# A nanobody against an AsnC/Lrp ligand-binding domain

A phenylalanine on a helix, with an arginine and an aspartate about a turn away, marks this site on a bacterial protein containing the ligand-binding domain of AsnC/Lrp transcription regulators.

Target sequence: MRAYILINVRPGKVRDVVSFVSGLEGVRHADACWGLPDVFVYVETPDEKKLNELVMENLQKLEGVERTETHIVVE

Starting nanobody (VHH): EVQLVESGGGLVQPGGSLRLSCAASGFTISDWDMAWYRQAPGKGRELVAGIATSGNLLYADSVKGRFTISRDNAKNTLYLQMNSLRPEDTAVYYCAAIEEDDYYGSITVHWGQGTLVTVSS

The predicted pose of the binder on its target:
Amino acid sequence: MRAYILINVRPGKVRDVVSFVSGLEGVRHADACWGLPDVFVYVETPDEKKLNELVMENLQKLEGVERTETHIVVE
Amino acid sequence: EVQLVESGGGLVQPGGSLRLSCAASGFTISDWDMAWYRQAPGKGRELVAGIATSGNLLYADSVKGRFTISRDNAKNTLYLQMNSLRPEDTAVYYCAAIEEDDYYGSITVHWGQGTLVTVSS
Repeated sequence: MRAYILINVRPGKVRDVVSFVSGLEGVRHADACWGLPDVFVYVETPDEKKLNELVMENLQKLEGVERTETHIVVE
Repeated sequence: EVQLVESGGGLVQPGGSLRLSCAASGFTISDWDMAWYRQAPGKGRELVAGIATSGNLLYADSVKGRFTISRDNAKNTLYLQMNSLRPEDTAVYYCAAIEEDDYYGSITVHWGQGTLVTVSS
């Protein structure tokens, strides 16, 4: 299962969020972007349960993360 | 060659303390973002604490106020002081060095082999 997670991050935390999300299981790459959202994360997970765990228990609880938006890749 | 060797894991009772160490070689730990991640049985690897090259600290909400990340640049060693341990802190703890690759702007995460922490009564 492939998805893009769009993340709004508190000012001053964007670089740190990009760096530390890169160690989370399922994260293939993360990029800071000018404009909104602040960070794009590409993930590959075995199933929707693991995708939801990554988003709800890891990304949303990471210090500096204000909002996430999940976009599941369609075939 | 980048190497990370964790130590300090073990069995501890709830409310106890442990200090994890991560001896780094092949790079200078102040030049890269450093972190502790953990993986409990049946769960994905999660961030515990991070220390950026700027000195900024980051903690998972579940450990804030109980754990302290630090580094000793003279010893090239990363530490995690874990206080007020709970059964839910049981996991394999991994030291990570986060290298920013200048060639393609990619990030490489270097992992230690992990050290087991077990918290049980």

All structures and outcomes here are computed predictions, not measurements. Numbering is sequential along each chain, not by an antibody scheme, and residues are the binder's unless marked as the target's.

Initially, Asp33, Ala35, Leu47 and Ile98 surround target Phe20. Asp33 also forms a salt bridge with target Arg15 and a hydrogen bond to target Ser19. Each design is made from, and compared with, the incumbent: the best design so far.

## CDR2 and CDR3 along the helix

Can valine in place of Ala52, arginine in place of Asn56 and tyrosine in place of Leu57 be regarded as beneficial?

Result: No, they are predicted to be highly detrimental. Asn56 originally hydrogen-bonds to target Asp16, while the other two only graze the target. The variant cannot be placed reliably, leaving the cause open.

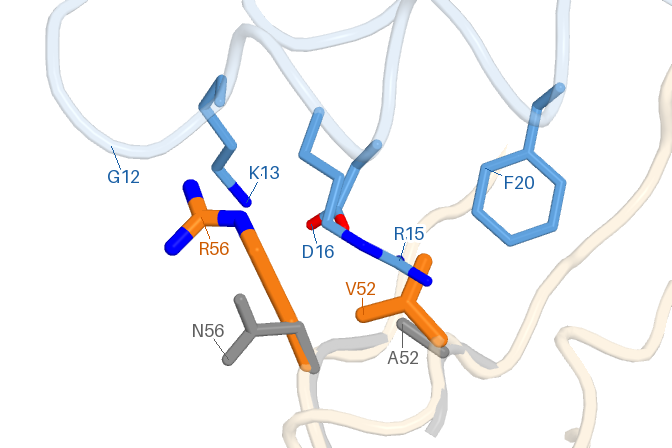
The Arg56 and Val52 edits overlaid on the earlier pose near target Asp16 and Phe20, with old side chains gray, new ones orange and target residues blue. The close-ups each come from a single predicted structure, whose polar contacts are dashed; a bond that most other predictions lack is treated as absent in the text.

What is the expected binding outcome of glycine in place of Ala52 and leucine in place of Ile107?

Result: Probably diminished binding. In the incumbent, Ala52 brushes the helix and Ile107 rests against target Val18. Glycine adds flexibility and leucine shifts a branch, but no dependable pose shows whether either matters.

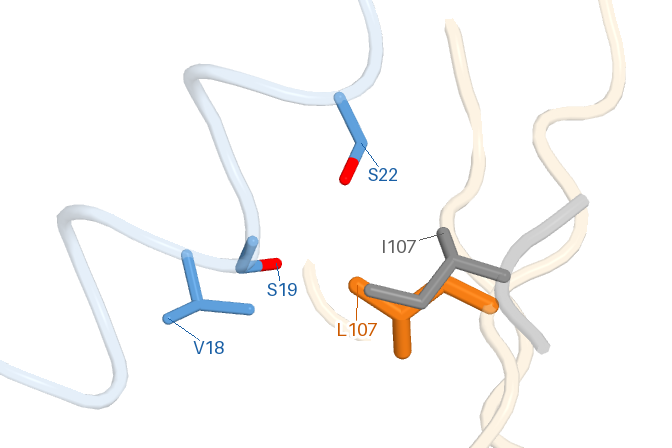
The Leu107 edit near target Val18, Ser19 and Ser22.

Do isoleucine in place of Gly50 and arginine in place of Leu58 weaken or strengthen the association?

Result: They weaken the predicted association greatly. Gly50 lies beside target Phe20, and Leu58 against target Leu62 and Glu63. The new arrangement is uncertain, but isoleucine may crowd the aromatic ring.

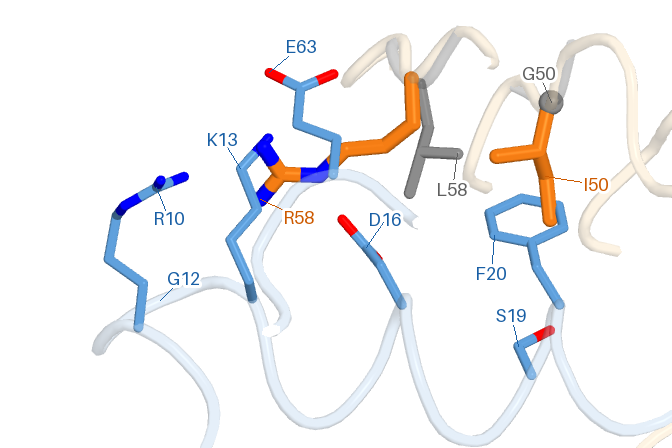
The Arg58 and Ile50 edits overlaid on the earlier pose near target Phe20 and Glu63.

Can histidines in place of Tyr59 and Ile107, with glutamine in place of Val109, be considered beneficial?

Result: No, they are computed to be detrimental. Position 59 stays peripheral, His107 keeps the contact with target Val18, and Gln109 trades packing against target Ser22 for a hydrogen bond. That bond may not repay the cost of removing water from polar groups.

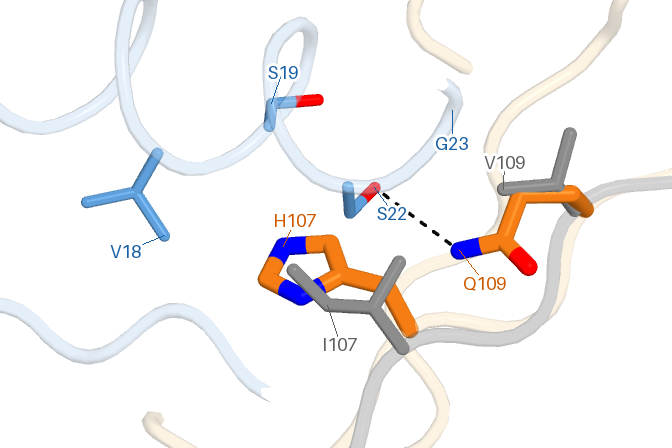
The His107 and Gln109 edits near target Val18 and Ser22.

## Around target Phe20 and Arg15

What is the expected outcome of leucine in place of Ile98?

Result: Probably improved binding, and this design becomes the incumbent. Ile98 touches target Ser19 and Phe20, whereas leucine keeps only the latter contact. Moving the branch away from the backbone may fit the same hydrophobic bulk better against the ring.

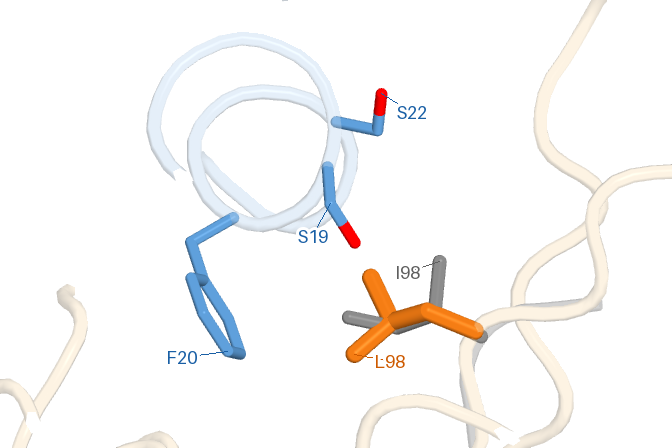
The Leu98 edit near target Ser19 and Phe20.

Do glutamates in place of Asp33 and Ile51, with tyrosine in place of Glu100, weaken or strengthen the association?

Result: They weaken the modelled association sharply. Glu33 retains the bonds to target Arg15 and Ser19 and stays near the like-charged target Asp16, but loses its packing against target Phe20. Positions 51 and 100 remain marginal contacts, and Leu98 regains target Ser19. The lost packing, or a charge at the normally inward-facing position 51, could be responsible.

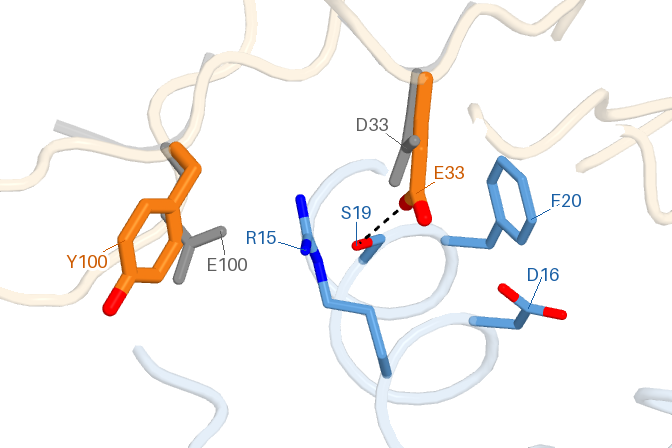
The Glu33 and Tyr100 edits near target Arg15, Ser19 and Phe20.

Are arginine in place of Asn56 and tyrosine in place of Leu58 beneficial for engaging the target?

Result: No, they are predicted to be very detrimental. In the incumbent, both positions contact target Asp16, and Leu58 also meets target Phe20. Larger side chains may not fit, though no trustworthy pose confirms this.

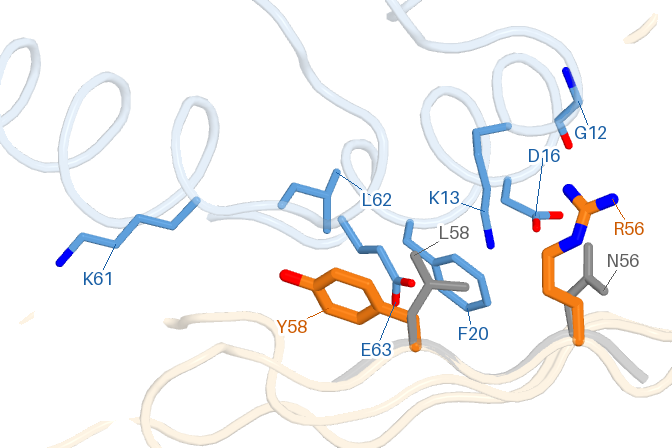
The Tyr58 and Arg56 edits overlaid on the earlier pose near target Asp16 and Phe20.

What is expected from leucine in place of Asp33, lysine in place of Ala52 and tyrosine in place of Leu57?

Result: Probably much diminished binding. The complex is unresolved, but leucine cannot reproduce Asp33's salt bridge or hydrogen bond. The other edits add bulk where contact is light.

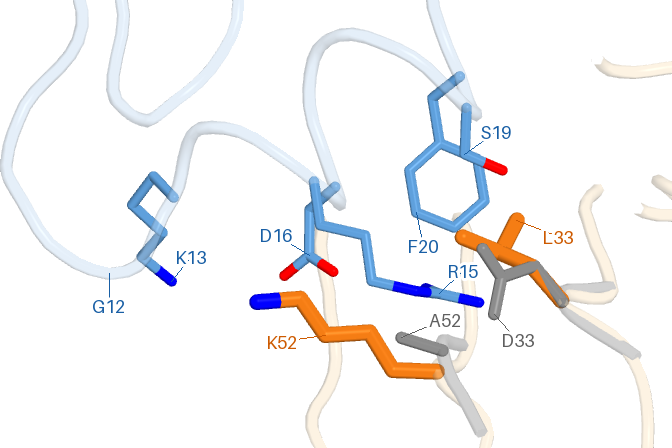
The Leu33 and Lys52 edits overlaid on the earlier pose near target Arg15 and Asp16.

Do asparagine in place of Ala52 and threonine in place of Ile107 weaken or strengthen the association?

Result: They weaken the computed association severely. In the incumbent, Ala52 skims target Asp16 and Phe20, while Ile107 lies against target Ser19 and Ser22. Both spots may prefer nonpolar groups, but the variant has no reliable placement.

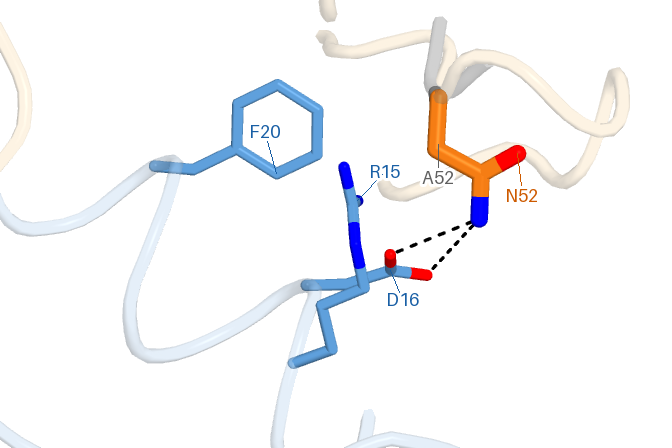
The Asn52 edit near target Asp16 and Phe20.

Can tyrosine in place of Ala52, serine in place of Thr53 and arginine in place of Leu98 be regarded as beneficial?

Result: No, they are predicted to be strongly detrimental. Ala52 and Thr53 hardly reach the target, whereas Leu98 sits against target Phe20. No convincing pose emerges; burying a charge beside the ring is one plausible cost.

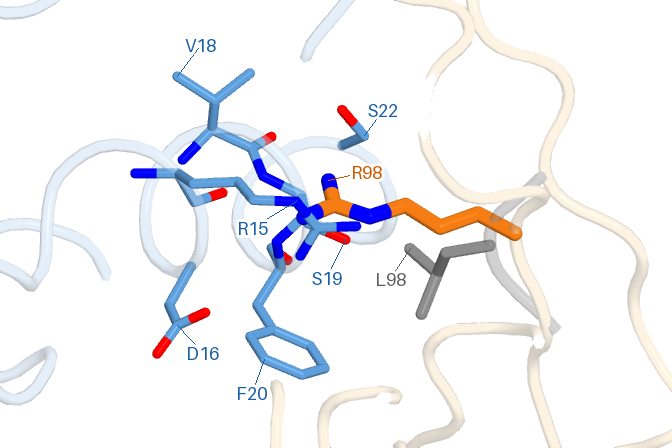
The Arg98 edit overlaid on the earlier pose near target Ser19 and Phe20.

What is the expected outcome of tyrosine in place of Asp33 and threonine in place of Ile107?

Result: Probably greatly diminished binding. New contacts cannot be assigned, but tyrosine lacks the charge that pairs with target Arg15, and threonine offers the helix less nonpolar surface.

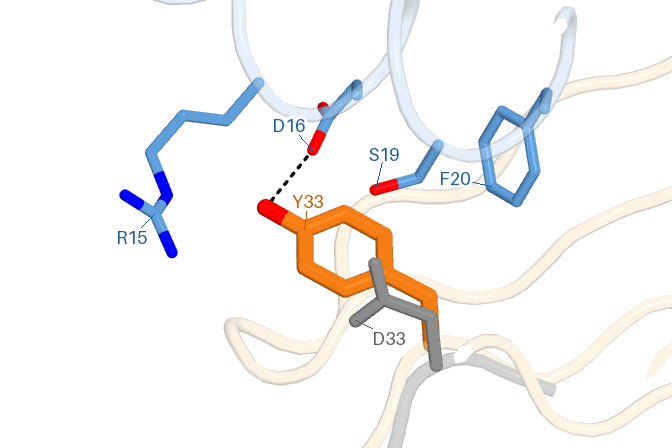
The Tyr33 edit near target Arg15, Ser19 and Phe20.

## The helix and its neighbouring strand and loop

Do methionine in place of Leu58, leucine in place of Tyr104 and arginine in place of Ser106 weaken or strengthen the association?

Result: They strengthen the predicted association, and all three carry forward. Met58 keeps target Phe20 and exchanges target Asp16 for target Glu63. Position 104 has no consistent contact before or after. Unlike serine, Arg106 reaches target His29 and Asp31, forming a salt bridge with the latter. Extending the interface onto this strand may explain the gain, though no edit is isolated.

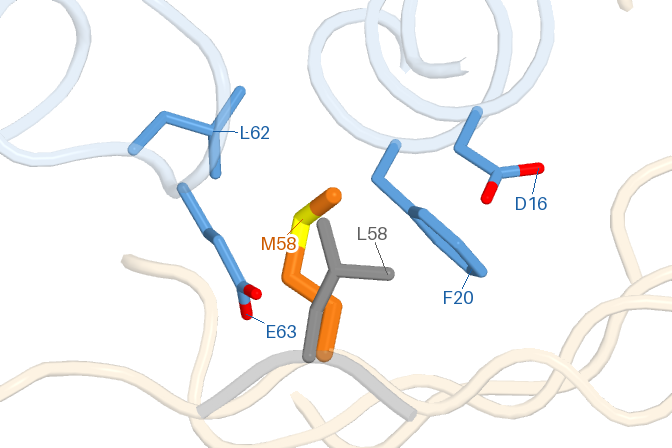
The Met58 edit near target Phe20 and Glu63.

Are arginine in place of Asn56 and phenylalanine in place of Leu57 beneficial?

Result: No, they are modelled as detrimental. The hydrogen bond from position 56 to target Asp16 becomes a salt bridge, while position 57 stays peripheral. These contacts do not explain the decline.

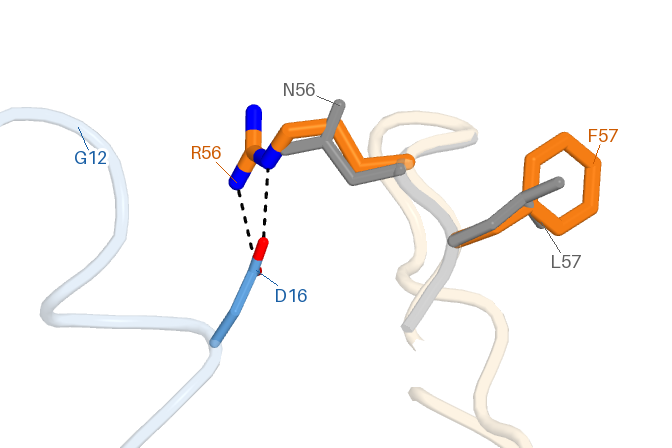
The Arg56 and Phe57 edits near target Gly12 and Asp16.

What is expected from arginine in place of Tyr59 and tyrosine in place of Arg106?

Result: Probably far weaker binding. Tyr59 only grazes target Glu63, whereas Arg106 pairs with target Asp31. Losing that pair is a plausible cause, although the variant's pose is uncertain.

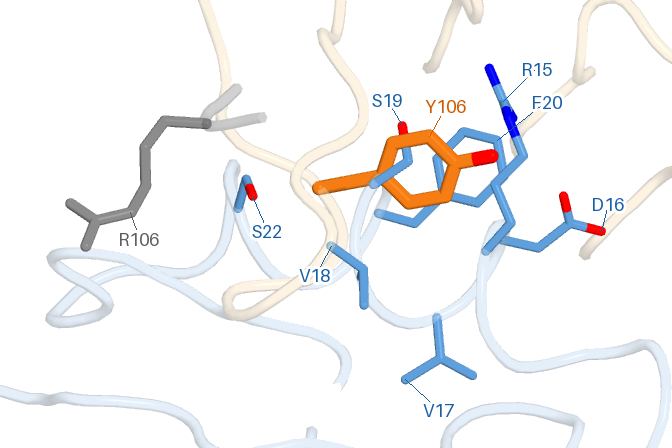
The Tyr106 edit overlaid on the earlier pose near target Arg15, Val18 and Ser19.

Do isoleucines in place of Met58 and Arg106, with histidine in place of Glu100, weaken or strengthen the association?

Result: They weaken the predicted association greatly. Ile58 keeps target Phe20 and shifts from target Glu63 to target Leu62. Glu100's salt bridge with target Arg15 gives way to a histidine hydrogen bond with target Ser19. Ile106 loses the strand contacts, perhaps the main cost.

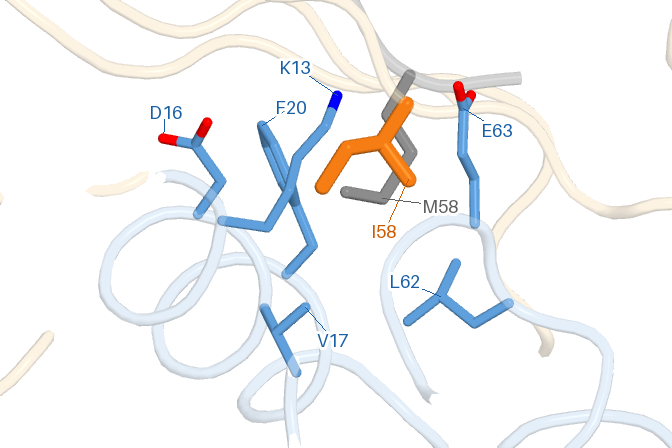
The Ile58 edit near target Phe20 and Leu62.

Can histidine in place of Glu100 and valine in place of Ile107 be regarded as beneficial?

Result: Yes, they are predicted to be beneficial, and both are kept. His100 gives up the salt bridge but lies against target Arg15 and Ser19, hydrogen-bonding to the serine. Val107 keeps target Ser22 and moves from target Ser19 to target Val18. Elsewhere, Asp33 gains packing against target Ser19, Tyr37 bonds to target Gly23's backbone, and Tyr103's backbone bonds to target Arg15. Together the edits may seat CDR3 more snugly.

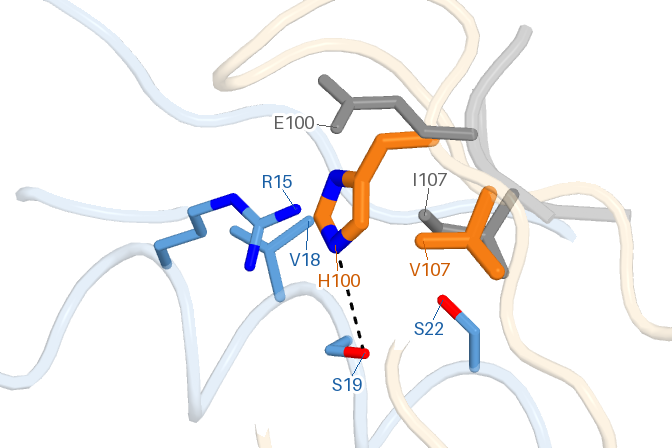
The Val107 and His100 edits near target Arg15, Val18, Ser19 and Ser22.

## The whole interface

The best design carries Met58, Leu98, His100, Leu104, Arg106 and Val107. It has a confidently modelled interface and is predicted to bind far better than the start.

Final sequence: EVQLVESGGGLVQPGGSLRLSCAASGFTISDWDMAWYRQAPGKGRELVAGIATSGNLMYADSVKGRFTISRDNAKNTLYLQMNSLRPEDTAVYYCAALEHDDYLGRVTVHWGQGTLVTVSS

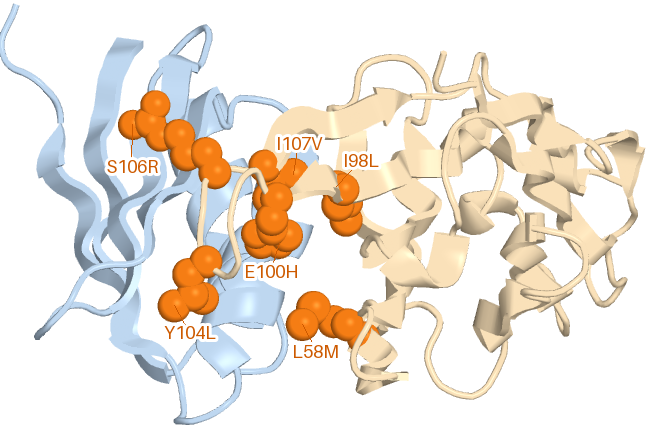
The final complex, with the target pale blue, the binder pale orange and changed side chains as orange spheres.

The predictions favor a nonpolar cradle for target Phe20, built from Ala35, Leu47, Met58 and Leu98; only the Leu98 edit is tested alone. Beside it, they favor a short acid at 33 and a hydrogen-bonding histidine at 100 for target Arg15 and Ser19, and neutral Asn56 for target Asp16. Compact valines at 107 and 109 cover the helix, while a long, positive side chain at 106 reaches target Asp31. Framework Tyr37, Arg45 and Trp111 hold the region around target Gly23.

They disfavor replacing Asp33, Ala52 or Arg106, putting arginine at 56 or 98, and making 107 polar, although each warning rests on combined edits.